# Designing a minibinder for an ArsR family regulator

The target is a DNA-binding transcriptional ArsR family regulator from Actinomycetes.

Target sequence: MAALDVLADPSRRHIVELVSGGELNASAIAAHFDFSRPAVSQHLAILVDGGVLDVRRAGTRRYFRLNPASLTEAGDWLQAQASRWTRVLDALESALDEGEI

Starting binder: SKEKEKLKAKARAISKRARKKLAKMKKVFKQFLYYSDKFMDILENSPEDDEDANEALVKLLSKLIDIDQDLEERAKDITKELEKLFKVLKKIQ

Computed backbone of the complex, before any changes:
């Protein structure tokens, strides 16, 4: 999941709110703002890189939507890491108790 | 030797601290899973034009980002403890 600073920007929060109602292309998103197309593209790139949005291509257009897969991936990674650390600490304590080290 | 027993005592102390931090991280991780499940439920079961649902999705996402940042900090702390632990173990050998 992206760091908090990705959504600290009000414009990026507004973009997320817009795409919560369904995917939108960059032009549709830009229509809600007064800033330039390169600025919109920069915000979208930050949101995609941060894992908040996903992008799919349909011909020459790109459509942006919420990325729920990043939540599943983060959760799976955290669970695996916690299990690994538990096993390492268990093995160490056993070795110390048994005099193996 | 007395030095080796002091190092073993230090390793046990570090291990105990790491376990406490891991237990706390697991509690925070349960909150992450709870809010993630709520997020997915709303996303899957609400019409796209439901403004209240869309507002809830944004709030849940913001909360999940905060929790994820907390988990990242906790993971860094545990990693630091494990690094200390391995340094002590290297001295025991």
């Amino acid at each position: 999941m992206a760091a908090l600073d990705v959504l600290a920007d009000p414009s990026r929060r507004h973009i997320v709110e817009l795409v919560s109602g369904g995917e939108l292309n960059a032009s549709a998103i830009a229509a809600h703002f007064d800033f330039s197309r390169p600025a919109v593209s920069q915000h979208l790139a930050i949101l995609v890189d941060g894992g908040v949005l996903d992008v799919r291509r349909a011909g020459t257009r790109r459509y942006f939507r919420l990325n729920p897969a990043s939540l599943t991936e983060a959760g799976d990674w955290l669970q695996a890491q916690a299990s690994r650390w538990t096993r390492v600490l268990d093995a160490l304590e056993s070795a110390l108790d048994e005099g193996e080290i | 030797s007395k030095e080796k027993e002091k190092l073993k005592a230090k390793a046990r102390a570090i291990s105990k601290r790491a376990r406490k931090k891991l237990a706390k991280m697991k509690k925070v991780f349960k909150q992450f899973l709870y809010y993630s499940d709520k997020f997915m439920d709303i996303l899957e079961n609400s019409p796209e034009d439901d403004e209240d649902a869309n507002e809830a999705l944004v709030k849940l996402l913001s909360k999940l980002i905060d929790i994820d940042q907390d988990l990242e900090e906790r993971a860094k702390d545990i990693t630091k403890e494990l690094e200390k632990l391995f340094k002590v173990l290297k001295k025991i050998q």

All structures and effects on binding here are computed predictions, not measurements.

## Binder helix 2 and its neighbours

Trial 1. Do L43I and D68E make this design a better binder?

Prediction: No, it is essentially no different. On binder helix 1, isoleucine 43 rests against target P68 as leucine does. On helix 2, the longer E68 trades target M1 for L4 but comes close to the negative charge of target D5. Binder L61 and I65 also lose their contacts with target L7 and L4, respectively. The starting design remains the running best.

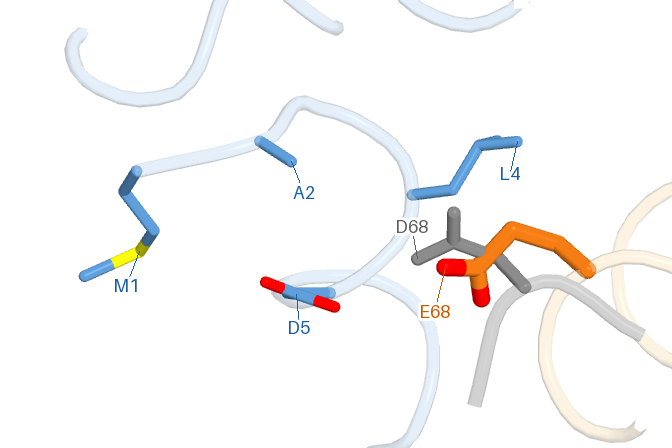
Binder D68E beside target M1, A2, L4 and D5, with the old side chain gray, the new one orange and target residues blue. Here and below, any dashes link polar atoms that lie close in one sampled model; the discussion ignores those that don't recur across predictions.

Trial 2. Do L64I and L71I strengthen the binder's hold on the target?

Prediction: No, binding stays roughly where it is. Binder position 64 still meets target L71, and binder position 71 still meets target L78, so both spots appear to accept a differently branched hydrophobic side chain. Contacts with target G21 and M1 disappear elsewhere. Neither substitution is kept.

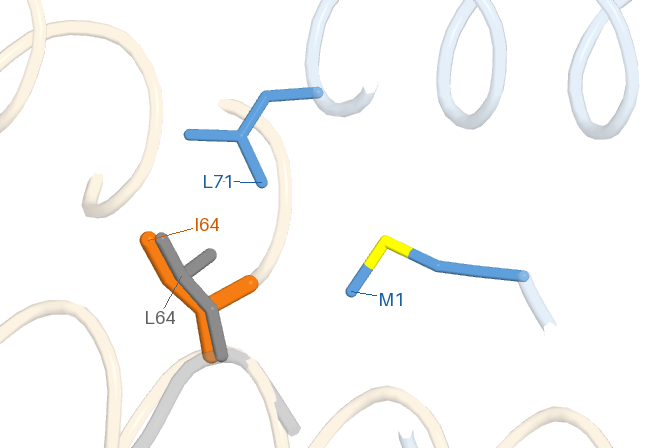
Binder L64I with target M1 and L71.

## Binder helix 1 along the target's C-terminal region

Trial 3. Tighter or looser binding after R12I and L22Y?

Prediction: Much looser. In the running best, binder R12 lies against target L96 and forms a salt bridge with D97, while binder L22 nestles among target A82, W85 and T86. The variant cannot be placed reliably on the target, so its contacts offer no explanation. Tyrosine may be too bulky at position 22, but the substitutions are not tested separately. Both are dropped.

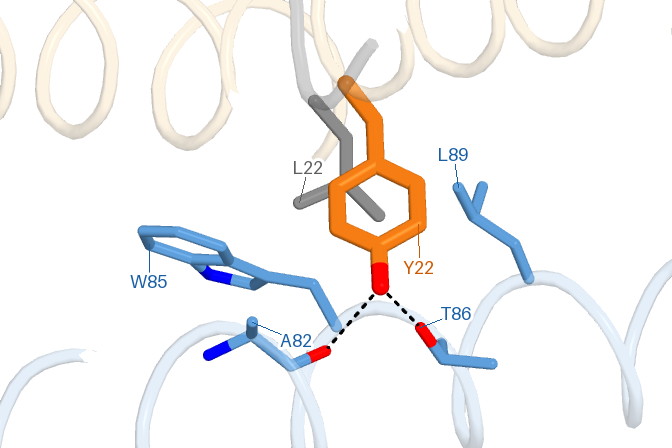
Binder L22Y with target A82, W85, T86 and L89.

Trial 4. In the computational model, does R12N tighten or loosen the complex?

Prediction: Neither; the complex is about as tight as before. The short, neutral asparagine gives up the salt bridge to target D97 and only grazes L96. Binder R19 loses a hydrogen bond to the target L89 backbone, while binder K8 and I92 gain contact with target I101. The salt bridge seems dispensable, perhaps because these new contacts compensate. R12 stays.

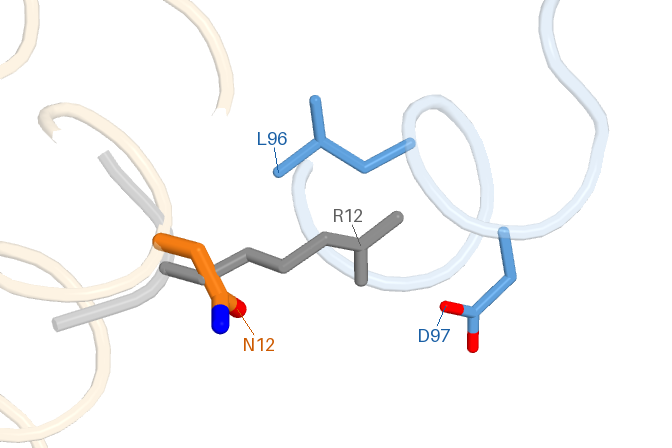
Binder R12N with target L96 and D97.

Trial 5. Is the variant with R12Y and F29W a poorer binder than the running best?

Prediction: Yes, a poorer binder. Binder Y12 keeps contact with target L96 and replaces the D97 salt bridge with hydrogen bonds. Binder F29 lies across target G75, L78 and Q79; tryptophan retains L78 and Q79 and hydrogen-bonds to the G75 backbone. These contacts do not explain the decline. The tolerance of R12N casts suspicion on the larger ring at position 29, without proving it responsible. Neither is kept.

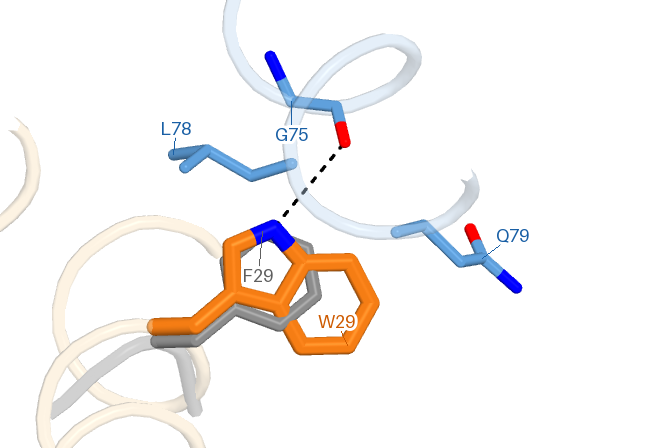
Binder F29W with target G75, L78 and Q79.

Trial 6. Relative to the running best, is the variant with R12V and S36W a tighter or a looser binder?

Prediction: Looser. Binder V12 cannot pair with target D97 and only brushes L96. Binder S36 scarcely reaches target L71, whereas W36 leans on target P68. Contacts shift nearby: binder F32 takes over target L71 from binder F39, and binder F29 loses target L78. The bulky tryptophan may be disturbing its aromatic neighbours. The pair is set aside.

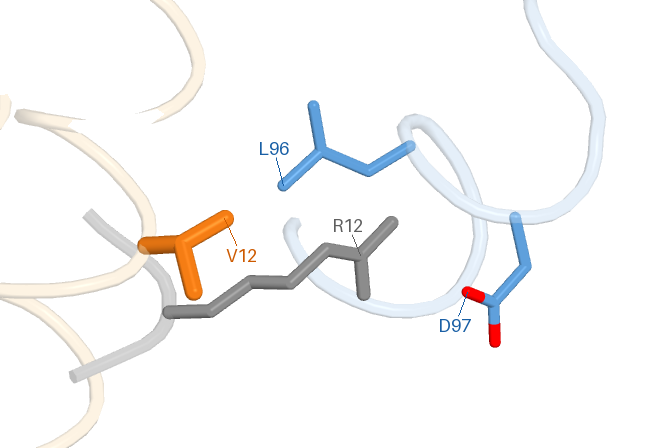
Binder R12V with target L96 and D97.

Trial 7. Do A18S and L22F make this design a better binder?

Prediction: No, a far worse one. Serine puts a polar group where binder A18 meets hydrophobic target L89, and phenylalanine puts a ring where binder L22 meets target A82, W85 and T86. No dependable bound arrangement emerges. Both aromatic replacements of L22 accompany large losses, suggesting limited room there, although each comes with another substitution. The starting design stands.

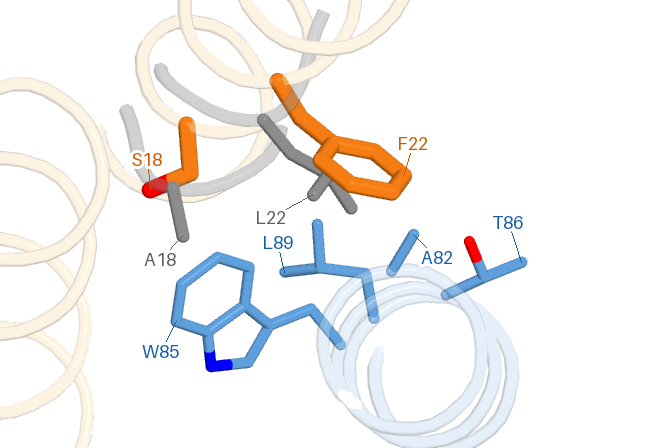
Binder L22F and A18S with target A82, W85, T86 and L89.

## Both helices across the middle of the interface

Trial 8. Do M25L and Q69F strengthen how the binder holds onto the target?

Prediction: Yes, they strengthen binding. Binder position 25 shifts its contact from target W85 to L78. The polar binder Q69 hardly reaches target L4, but F69 settles against it. Covering that leucine with a hydrophobic ring plausibly helps, though either substitution could contribute. Both enter the running best.

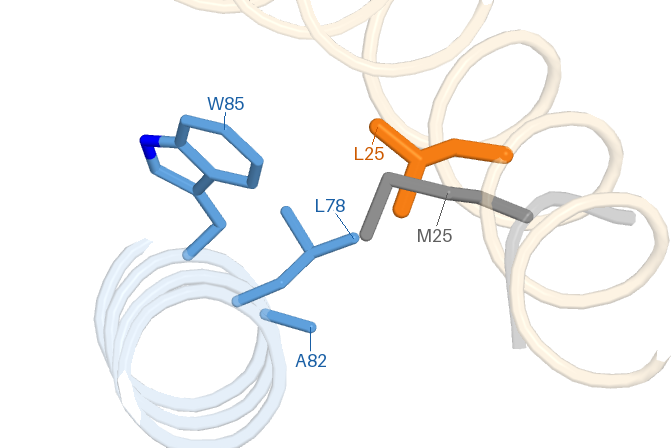
Binder M25L with target L78, A82 and W85.

Trial 9. Tighter or looser binding after F29L and I65W?

Prediction: Neither, really. The smaller binder L29 keeps target L78 and Q79 but loses G75. Binder W65 keeps target L7 and exchanges L4 for A3 and V52. New contacts also appear elsewhere, including binder L33 with target Q79. Gains and losses may cancel, or both positions may simply be tolerant. Neither is carried forward.

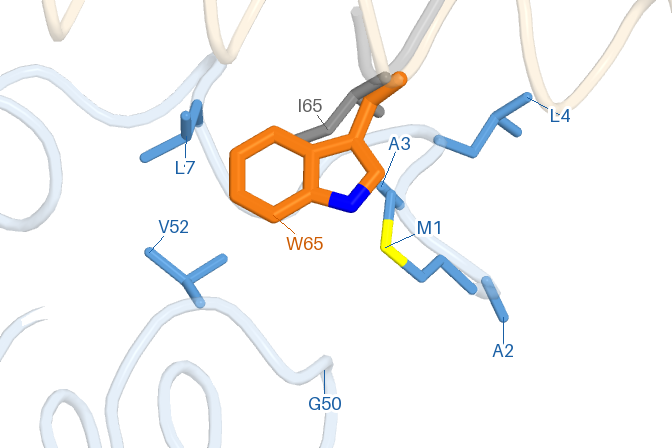
Binder I65W with target residues including A3, L4, L7 and V52.

Trial 10. In the model, do K26V and F39M tighten or loosen the complex?

Prediction: They loosen it. Binder K26 donates a hydrogen bond to target T86; valine has no side-chain donor and makes no lasting contact. At binder position 39, a ring against target L71 becomes a flexible methionine against P68. Either lost interaction could account for the decline, and both original residues stay.

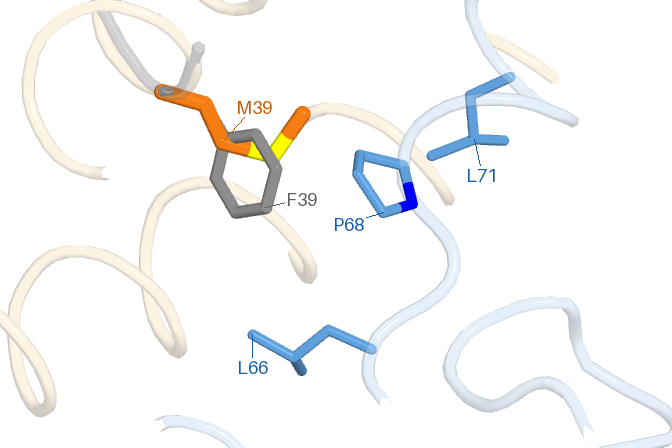
Binder F39M with target L66, P68 and L71.

Trial 11. Is the D68Y variant a poorer binder than the running best?

Prediction: No, it is a far better binder. Binder D68 touches target M1, whereas tyrosine reaches target A2, L4, D5 and A74 and hydrogen-bonds to D5. Tyrosine probably suits this spot because it covers nonpolar surface and offers the acidic D5 a partner, which neither aspartate nor the earlier glutamate does well. Farther away, binder F39 gains target L66 and binder V58 loses target V16, among other shifts. This substitution earns the credit alone and joins the running best.

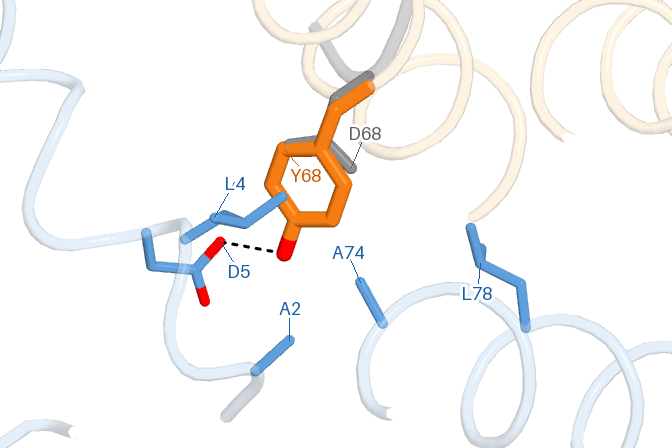
Binder D68Y with target A2, L4, D5, A74 and L78, the old binder laid onto the new pose.

Trial 12. Relative to the running best, is the variant with L25F and S62F tighter or looser?

Prediction: Much looser. Binder L25 now only skims target W85, while F25 fits against L78, A82 and W85. Binder S62, however, hydrogen-bonds to target R13 and E17, and F62 loses those bonds, merely resting on E17. Replacing a small polar partner of charged residues with a nonpolar ring is the likelier cause. Both substitutions are dropped.

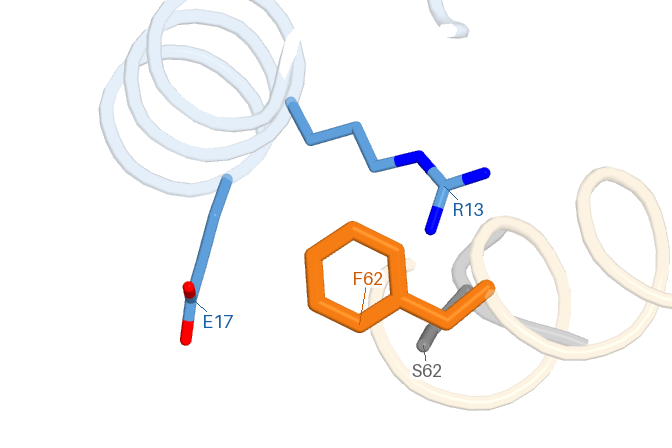
Binder S62F with target R13 and E17.

## The ends of the interface, near target P68 and I101

Trial 13. Do M40Q and L64I make this design a better binder?

Prediction: No, it is about the same. Binder M40 contacts target P68 and L71, while the more polar glutamine only brushes P68. Binder I64 again preserves the contact with target L71. Methionine's contacts here seem to matter little. The running best is unchanged.

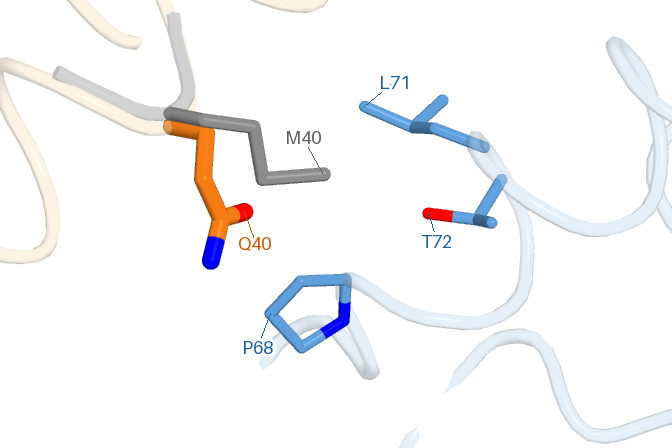
Binder M40Q with target P68, L71 and T72.

Trial 14. Do K8R and L43V strengthen the binder's grip?

Prediction: No, binding stays roughly level. Like lysine, binder R8 lies along target L96 and hydrogen-bonds to the I101 backbone, and it also presses against I101. The shorter binder V43 loses steady contact with target P68. These peripheral changes may be minor or may offset each other. Neither is kept.

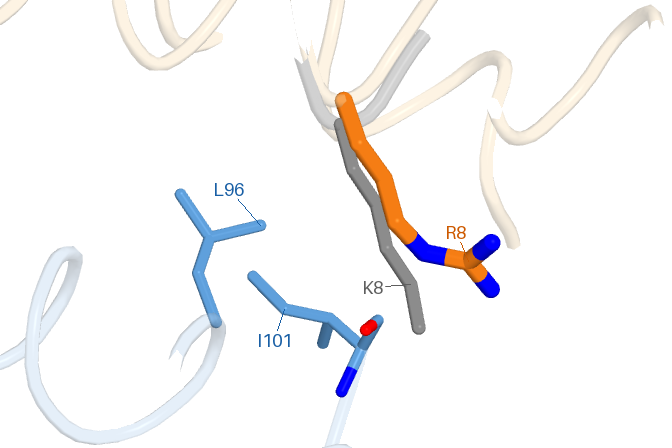
Binder K8R with target L96 and I101.

Trial 15. Tighter or looser binding after K4R?

Prediction: Neither, really. Binder K4 has no persistent target contact, and arginine only just reaches target I101. Exchanging positive side chains at the fringe probably alters too little to matter. K4 stays.

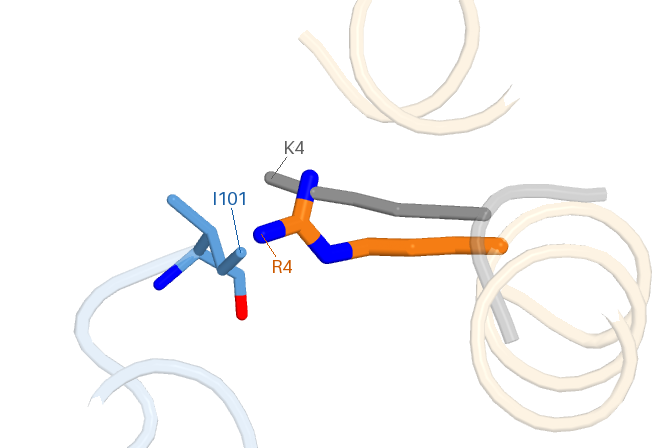
Binder K4R with target I101.

## Binder helix 1 between target P68 and W85

Trial 16. In the model, do L25Y and M40L tighten or loosen the complex?

Prediction: They tighten it. Binder Y25 turns a glancing contact with target W85 into close contact with A82 and W85, and hydrogen-bonds to the target L78 backbone. Binder L40 keeps target P68 but releases L71. Binder F32 and Y68 also gain target L78. Tyrosine's ring and hydroxyl plausibly drive the gain, though M40L may contribute. That a ring fits here also points to S62F as the problem in trial 12. Both L25Y and M40L are carried forward.

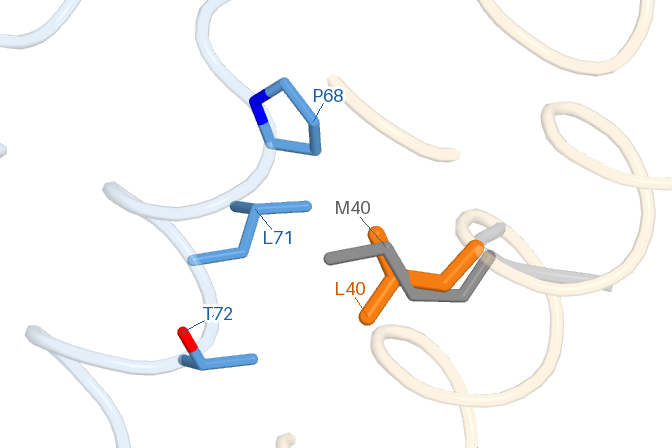
Binder M40L with target P68, L71 and T72.

Trial 17. Is the variant with F32V and L43M a poorer binder than the running best?

Prediction: Yes, a poorer binder. Binder F32 spans target A74, G75 and L78, while valine maintains no target contact. Binder M43 still meets target P68. Despite some new contacts elsewhere, binder L40, L64 and Y68 lose target P68, L71 and A2, respectively. Since position 43 appears tolerant in earlier trials, the missing ring is the likelier cause. Neither is kept.

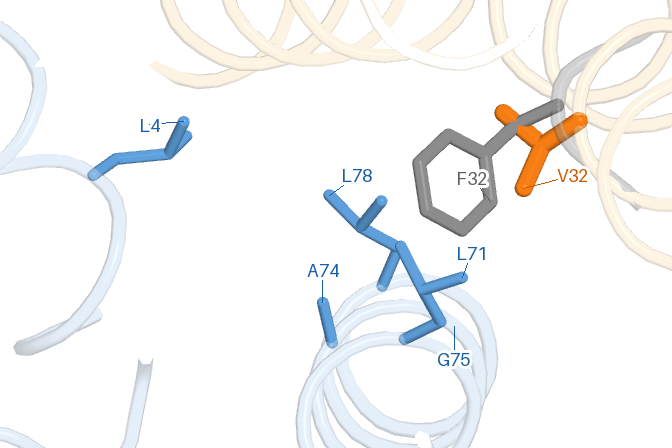
Binder F32V with target L4, L71, A74, G75 and L78.

## What this target wants from a binder

The overall best design comes from trial 16. It carries M25Y, M40L, D68Y and Q69F relative to the start and is predicted to bind far better.

Final binder: SKEKEKLKAKARAISKRARKKLAKYKKVFKQFLYYSDKFLDILENSPEDDEDANEALVKLLSKLIDIYFDLEERAKDITKELEKLFKVLKKIQ

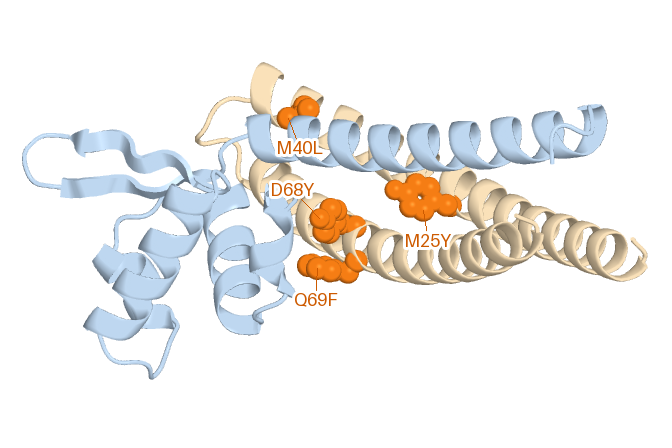
The whole final complex, with the target pale blue, the binder pale orange and side chains that differ from the start as orange spheres.

The predictions favor aromatic side chains over the target's nonpolar surface, especially where a hydroxyl can also find a partner. The clearest case is binder Y68, beside target L4 and D5. Paired substitutions give less direct support to binder Y25 against target W85, binder F69 against target D5, L7 and A8 in the final complex, and binder F32 against target L78.

They also favor keeping leucine at binder position 22, phenylalanine at 29 and 39, and polar partners for polar target residues: binder S62 for target R13 and E17, and binder K26 for target T86. These preferences likewise rest on paired substitutions. Binder positions 4, 8, 43 and 64 appear to accept similar side chains, and position 12 can do without its salt bridge.

The predictions argue against rings at binder positions 22 and 62, tryptophan at 29 or 36, a small side chain at 32 and an acidic one at 68. Added bulk appears to help only where there is room for it and nonpolar surface to cover.